The starting design is an 84-residue minibinder that lays its five β-strands against a thioredoxin family protein from Halomonas.

Target: MIELSIYTTLGCHLCAQLEALVATLANQEVRLHHIEISDDDALVEQYGTRIPVLVDANGVELDRGFDVARLSHWLNERGWLDEAALAALTTPPEHAPPVGAHQRNGRRFLG

Starting design: SILYNVMVRVVNTRTGERRDTTLEGVSREEVERIVEELMRRYGAVIEKQKEDEETGNMLYKLRSKDGYIIILFLLNPEASEAQQ

Computed backbone of the complex, before any changes:
Amino acid sequence: MIELSIYTTLGCHLCAQLEALVATLANQEVRLHHIEISDDDALVEQYGTRIPVLVDANGVELDRGFDVARLSHWLNERGWLDEAALAALTTPPEHAPPVGAHQRNGRRFLG
Amino acid sequence: SILYNVMVRVVNTRTGERRDTTLEGVSREEVERIVEELMRRYGAVIEKQKEDEETGNMLYKLRSKDGYIIILFLLNPEASEAQQ
């Protein structure tokens, strides 16, 4: 069982994406504890402009982006990486064909 | 220029009531207007204001004399994607 904490607020949409990605890349079950910071002045002081922040049981933090490469490296350093899962995510898809159905700039699915 | 995801929590500390609001695609100019409107609506002053220059993320904490606390988290979604 991997025990991790995430400092966040207000049901942050990025946190759901991060949780899903960690669960995919981890080689064992992950328990992700959400720590709401908005009610604690010390946490707001420390994390308010840094959320979301992922923290392991030893207090080692990962912030400022959670792409596959950064997460897989961080997990691997801890012996937690599922290398087959990583390979599956990074299986070289052909370049997306030059389709006209790519998405509109500026469109966001948050909130 | 940055378009923020804005998360606002308004807490009435006398009742414990909370009101949470999220907005997306908010320009910095709009952020300033939102903060000013909240200050006027609640009779609140800025107690804390912080900006992370690396990411562009911002934080405001407002406090009113009648017991409201308003916290705004302003997140640059581009900073959360390291490959961008």

At the centre of the interface, the binder's Phe73 nestles among target Thr9, Ile37, Ser38, Gly48 and Ile51, with the binder's Met7, Leu59, Ile71 and Leu75 adding nonpolar contacts. Basic binder side chains meet an acidic target helix: Arg9 and Arg18 pair with Asp39, Lys61 with Asp41, and Lys48 with Glu45. Every structure and effect on binding described here comes from computation, not experiment. Each mutant is built on, and compared with, the best design so far, called the incumbent.

The E24I mutant shows improved predicted binding. On strand 2, the glutamate has no lasting contact with the target, whereas isoleucine rests against target His13, probably covering part of its ring. The binder's Leu75 also gains contact with target Leu14, although Met7 loses target Leu10. This mutant becomes the incumbent.

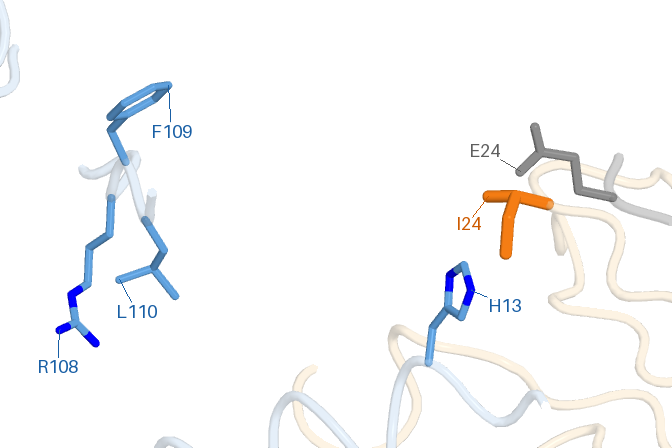
E24I near target His13, Arg108, Phe109 and Leu110, with the old side chain gray, the new one orange and target residues blue. Dashes in these pictures mark polar contacts in a single prediction; a bond that most other predictions lack is treated as absent in the text.

Next comes I24L/I71V. Predicted binding is essentially unaffected. Leucine meets target His13 as isoleucine does, while the shorter valine on strand 5 only grazes target Ser38. Both conservative substitutions seem tolerated, but neither is kept.

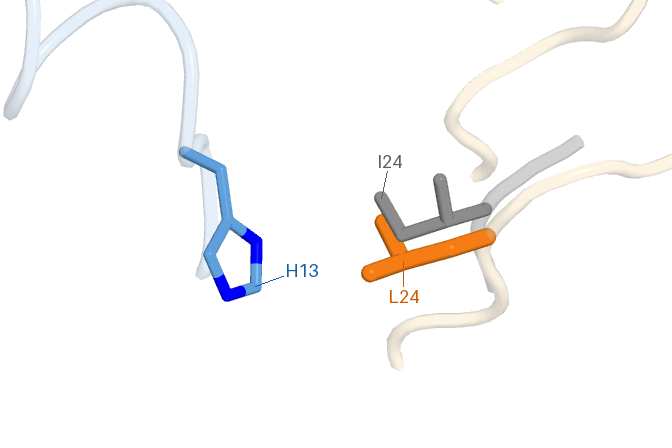
I24L beside target His13.

Once R9V/D20L is introduced, the design is predicted to bind far more weakly. Arg9, on strand 1, forms salt bridges with target Glu36 and Asp39 and a hydrogen bond with Ser38, none of which a valine side chain can make. Leu20, on strand 2, only skims target Leu10 and Gly11, so its extra nonpolar surface finds little use. Either substitution could be responsible.

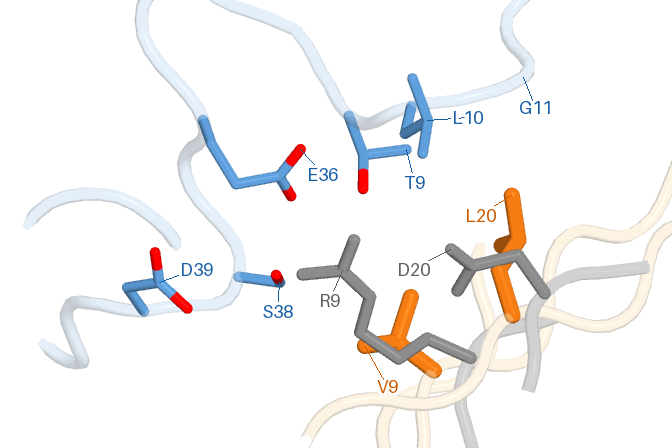
R9V/D20L with target Thr9, Leu10, Gly11, Glu36, Ser38 and Asp39.

The M7L/P77I mutant shows greatly reduced binding in the model. Met7, on strand 1, lies along target Thr9, Gly11 and Cys12, while leucine contacts Leu10 and Cys12. In the loop after strand 5, isoleucine loses the contact that Pro77 makes with target Leu14. Flexible methionine may follow the target's loop better, or proline may hold the binder's loop in place.

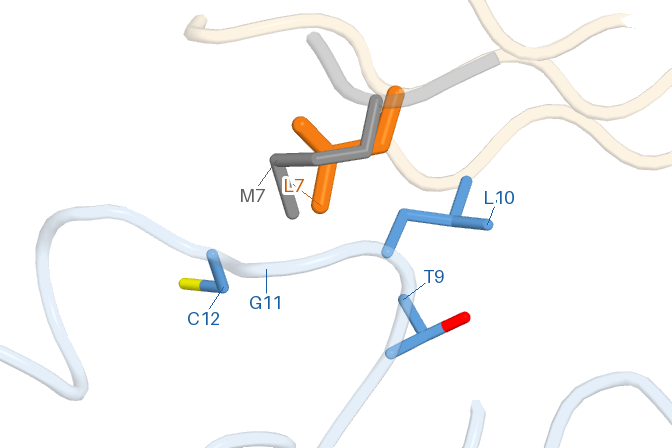
M7L against target Thr9, Leu10, Gly11 and Cys12.

Here R9A is examined. Predicted binding is diminished. Alanine gives up the arginine's salt bridges and hydrogen bond and scarcely reaches target Ser38. The binder shifts on the target, and its Arg18 picks up target Glu36 and Ser38, apparently without making up the loss.

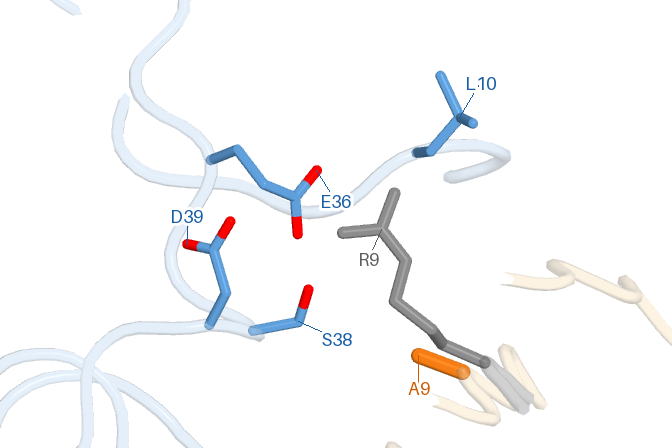
R9A with target Leu10, Glu36, Ser38 and Asp39.

With L59I/A79E, the design becomes a far weaker predicted binder. In the incumbent, Leu59 on strand 4 sits against target Val44, and Ala79 in the loop brushes target Arg64 and Gly65. The mutant cannot be placed reliably on the target, so contacts cannot say whether the altered branching or the new charge is at fault.

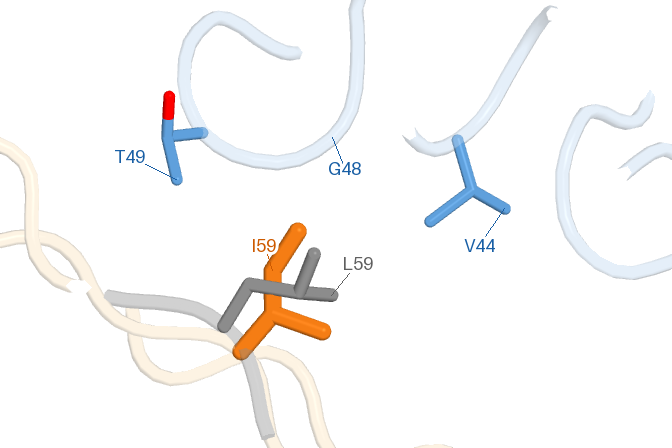
L59I near target Val44, Gly48 and Thr49.

The R9P/E81A mutant shows improved computed binding. Proline fits against target Ser38, while the binder's Arg18 takes over the bonds to target Glu36 and Ser38. In the tail, Ala81 lightly touches target Gly65, Phe66 and Asp67, where glutamate has no stable partner. Arginine is therefore dispensable at position 9 in this setting. Arg18 also steps in with valine or alanine there, so that alone cannot explain the gain, which may come from proline's fit, the loss of the tail's charge, or both. The two substitutions pass into the new incumbent.

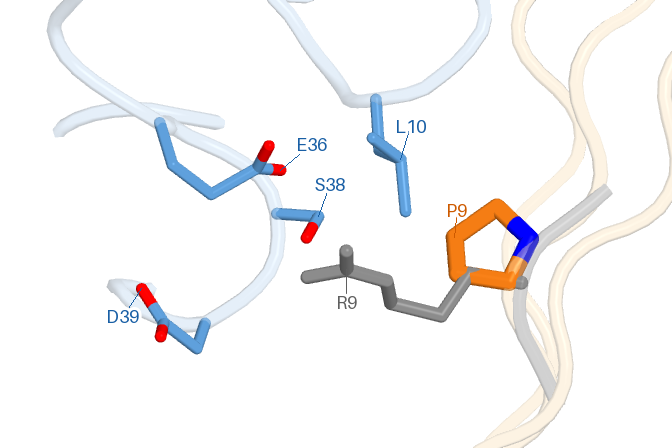
R9P with target Leu10, Glu36, Ser38 and Asp39.

Now consider D20V. It diminishes predicted binding. Aspartate and valine both lie against target Leu10, and elsewhere the binder's Leu59 loses target Gly48. The contacts offer no clear cause, but a nonpolar neighbour evidently does not guarantee that a nonpolar substitution will help.

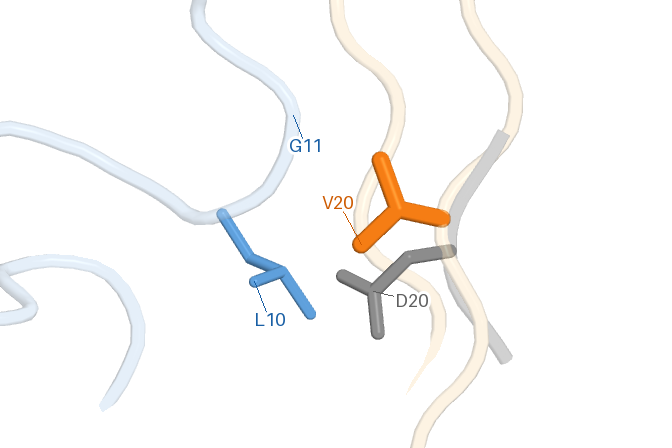
D20V beside target Leu10 and Gly11.

Once Q83N is introduced, predicted binding is neither tighter nor weaker. This tail residue trades a glancing contact with target Val68 for one with Gln17, and probably contributes little either way. The incumbent stands.

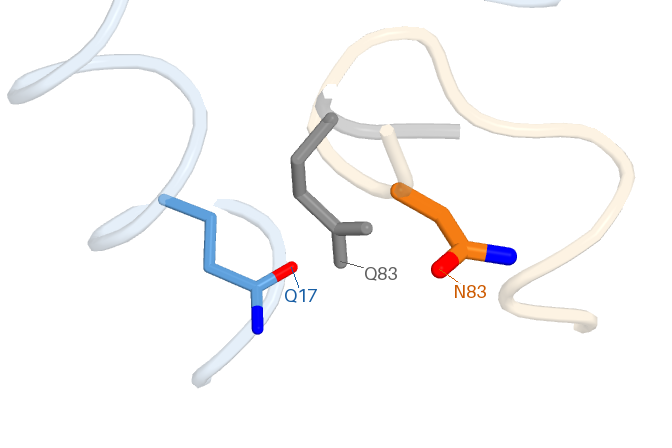
Q83N near target Gln17.

The L75R mutant shows reduced predicted binding. Leu75, on strand 5, rests on target Leu14 and Ile51, whereas arginine only skirts them and Pro52. This nonpolar patch likely offers a charged group nothing in return for the water it would have to shed.

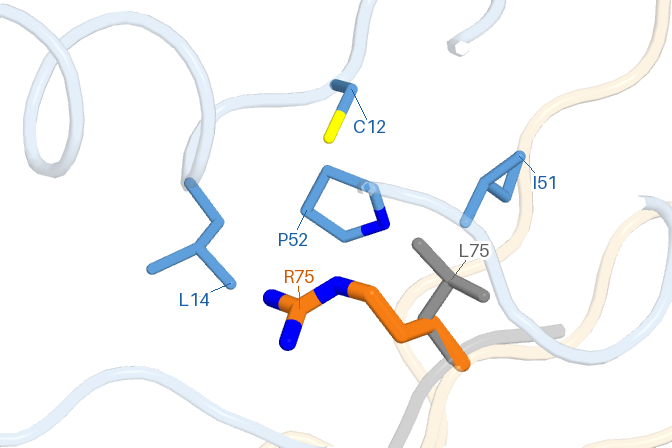
L75R among target Cys12, Leu14, Ile51 and Pro52.

Here the substitution is K48H. Modelled binding is diminished. Lys48, on strand 3, forms a salt bridge with target Glu45, which histidine hardly reaches. Histidine is shorter and mostly uncharged at neutral pH, which plausibly explains the loss.

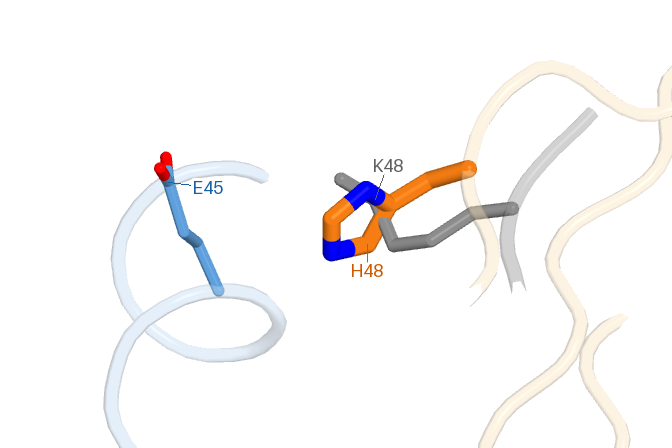
K48H opposite target Glu45.

With T22H/N57T in place, the design is expected to bind far more weakly. Both original residues hydrogen-bond to the target's backbone, Thr22 from strand 2 to Gly11 and Asn57 from strand 4 to Thr49. Such bonds need precise reach, which either substitution could upset, but the mutant has no dependable bound structure to confirm this.

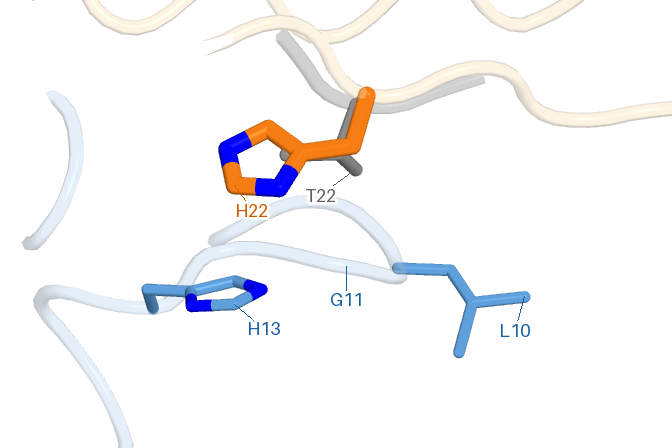
T22H near target Leu10, Gly11 and His13.

The I24P mutant shows reduced binding in the prediction. Ile24 touches target His13 only lightly in this incumbent, and proline keeps no regular contact at all. Lacking a backbone amide hydrogen, proline may also disturb strand 2, even though strand 1 accommodates it at position 9.

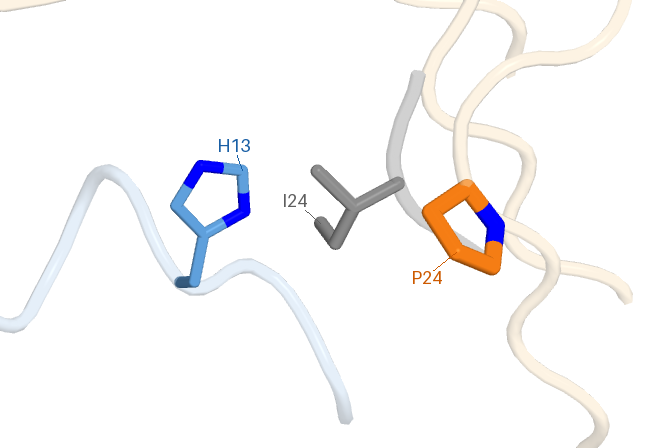
I24P beside target His13.

Next is D20V/N57V. Predicted binding is greatly diminished, and no reliable bound arrangement emerges. A valine side chain cannot reproduce the hydrogen bond from Asn57 to the backbone of target Thr49. Since D20V alone costs less on the same incumbent, N57V probably adds damage of its own.

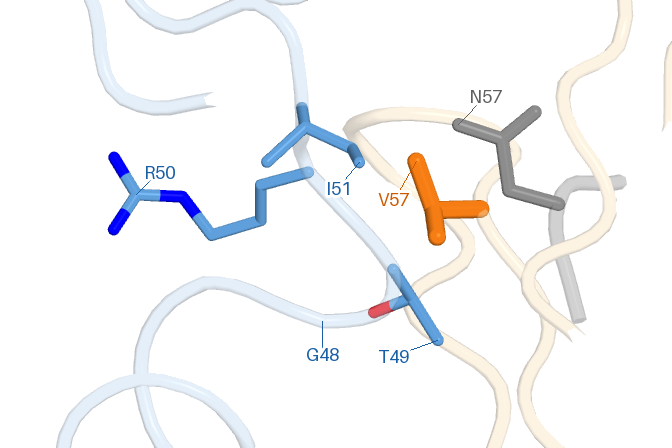
N57V, laid onto the earlier design's pose, with target Gly48, Thr49, Arg50 and Ile51.

Once L59P is introduced, the design becomes a much weaker binder in the model. Leu59 covers target Val44 and Gly48. Proline would shrink that contact and could distort strand 4, though this remains an inference because the mutant's placement is uncertain.

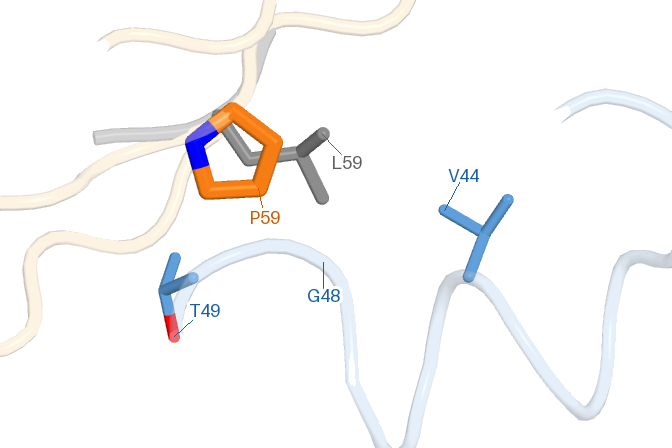
L59P, laid onto the earlier design's pose, with target Val44, Gly48 and Thr49.

The R18S/L75W mutant shows sharply reduced predicted binding. Short, neutral serine is unlikely to replace Arg18, which reaches from strand 2 to target Glu36 and Ser38. Tryptophan may be too bulky for the place Leu75 occupies against target Leu14 and Ile51. No trustworthy complex results, and the two effects cannot be separated.

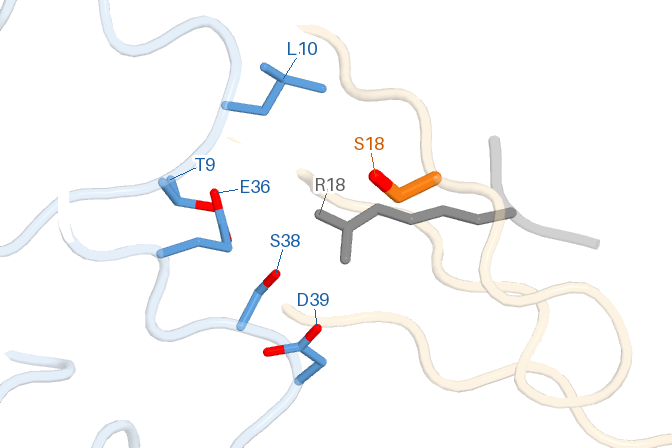
R18S with target Thr9, Leu10, Glu36, Ser38 and Asp39.

Here N5E/S80T is examined. Predicted binding is greatly enhanced. On strand 1, Asn5 only brushes target His13 and Leu14, while the longer glutamate lies against both and hydrogen-bonds to their backbone. They begin a helix, where exposed amide groups generally welcome a carboxylate. In the tail, the faint contacts of Ser80 give way to a threonine seated on target Leu14 and Pro52, with a hydrogen bond between its backbone and that of target Phe66. The binder's Pro77 also settles against target Leu14, while Met7 loses target Gly11. Either substitution may drive the gain, and both enter the incumbent.

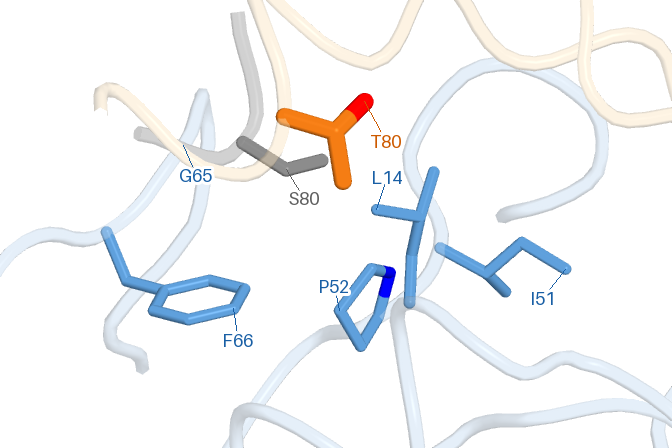
S80T among target Leu14, Ile51, Pro52, Gly65 and Phe66.

With I24Q/L59M, the design is predicted to be neither a tighter nor a weaker binder. Glutamine exchanges nonpolar contact with target His13 for a hydrogen bond, and methionine covers target Val44 and Gly48 as leucine does. Each seems a fair replacement, but neither is carried forward.

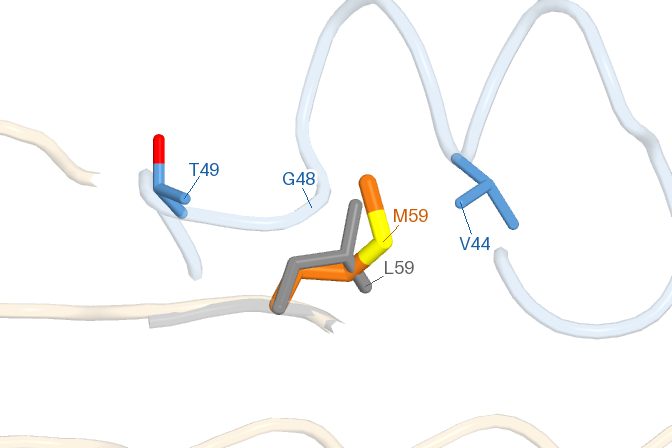
L59M against target Val44, Gly48 and Thr49.

The E54G mutant shows essentially unchanged predicted binding. Glycine removes this loop residue's contact and salt bridge with target Arg64. The pairing may be redundant, since the binder's Asp52 also bridges to that arginine in the incumbent. Glu54 stays.

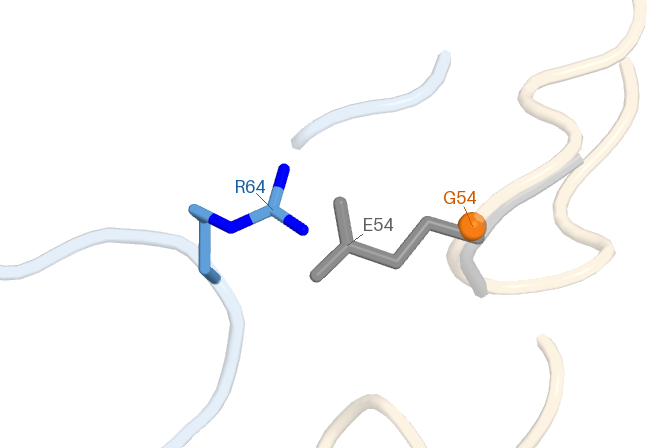
E54G near target Arg64.

The best design overall carries N5E/R9P/E24I/S80T/E81A. It is predicted to bind far better than the starting design, and its interface is modelled with confidence.

Final design: SILYEVMVPVVNTRTGERRDTTLIGVSREEVERIVEELMRRYGAVIEKQKEDEETGNMLYKLRSKDGYIIILFLLNPEATAAQQ

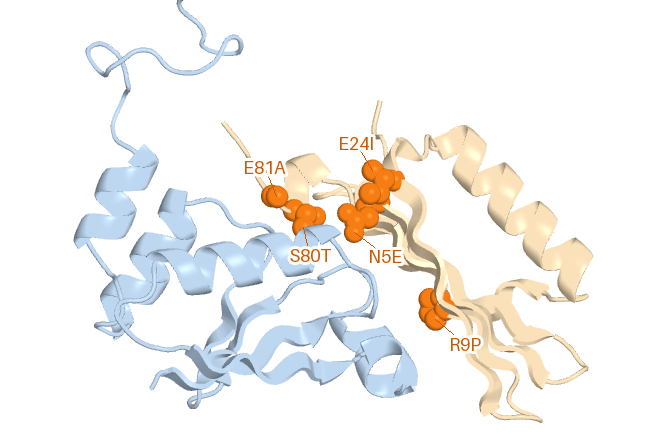
The final complex, with the target pale blue, the binder pale orange and the side chains that differ from the start as orange spheres.

Against this target, the predictions favor an intact sheet with a nonpolar centre. The binder's Phe73, never varied, sits in the middle. Position 75 suits leucine against target Leu14 and Ile51, and position 59 takes leucine or methionine against target Val44 and Gly48. Position 24 can meet target His13 with isoleucine, leucine or glutamine. The binder's Met7 and Pro77 are best left in place, though they are tested only together.

Around that centre, the predictions favor hydrogen bonds to the target's backbone, from binder Glu5 to His13 and Leu14, Thr22 to Gly11, Asn57 to Thr49, and the main chain of Thr80 and Ala82 to Phe66. Long basic side chains at binder positions 18, 48 and 61 complement target Glu36, Asp39, Asp41 and Glu45, and Pro9 with Ala81 is a favored pair. Binder positions 54 and 83 appear forgiving. The substitutions to avoid are proline at 24 or 59, arginine at 75, histidine at 48, alanine at 9, valine at 20, and probably any that removes the hydrogen bond made by Asn57.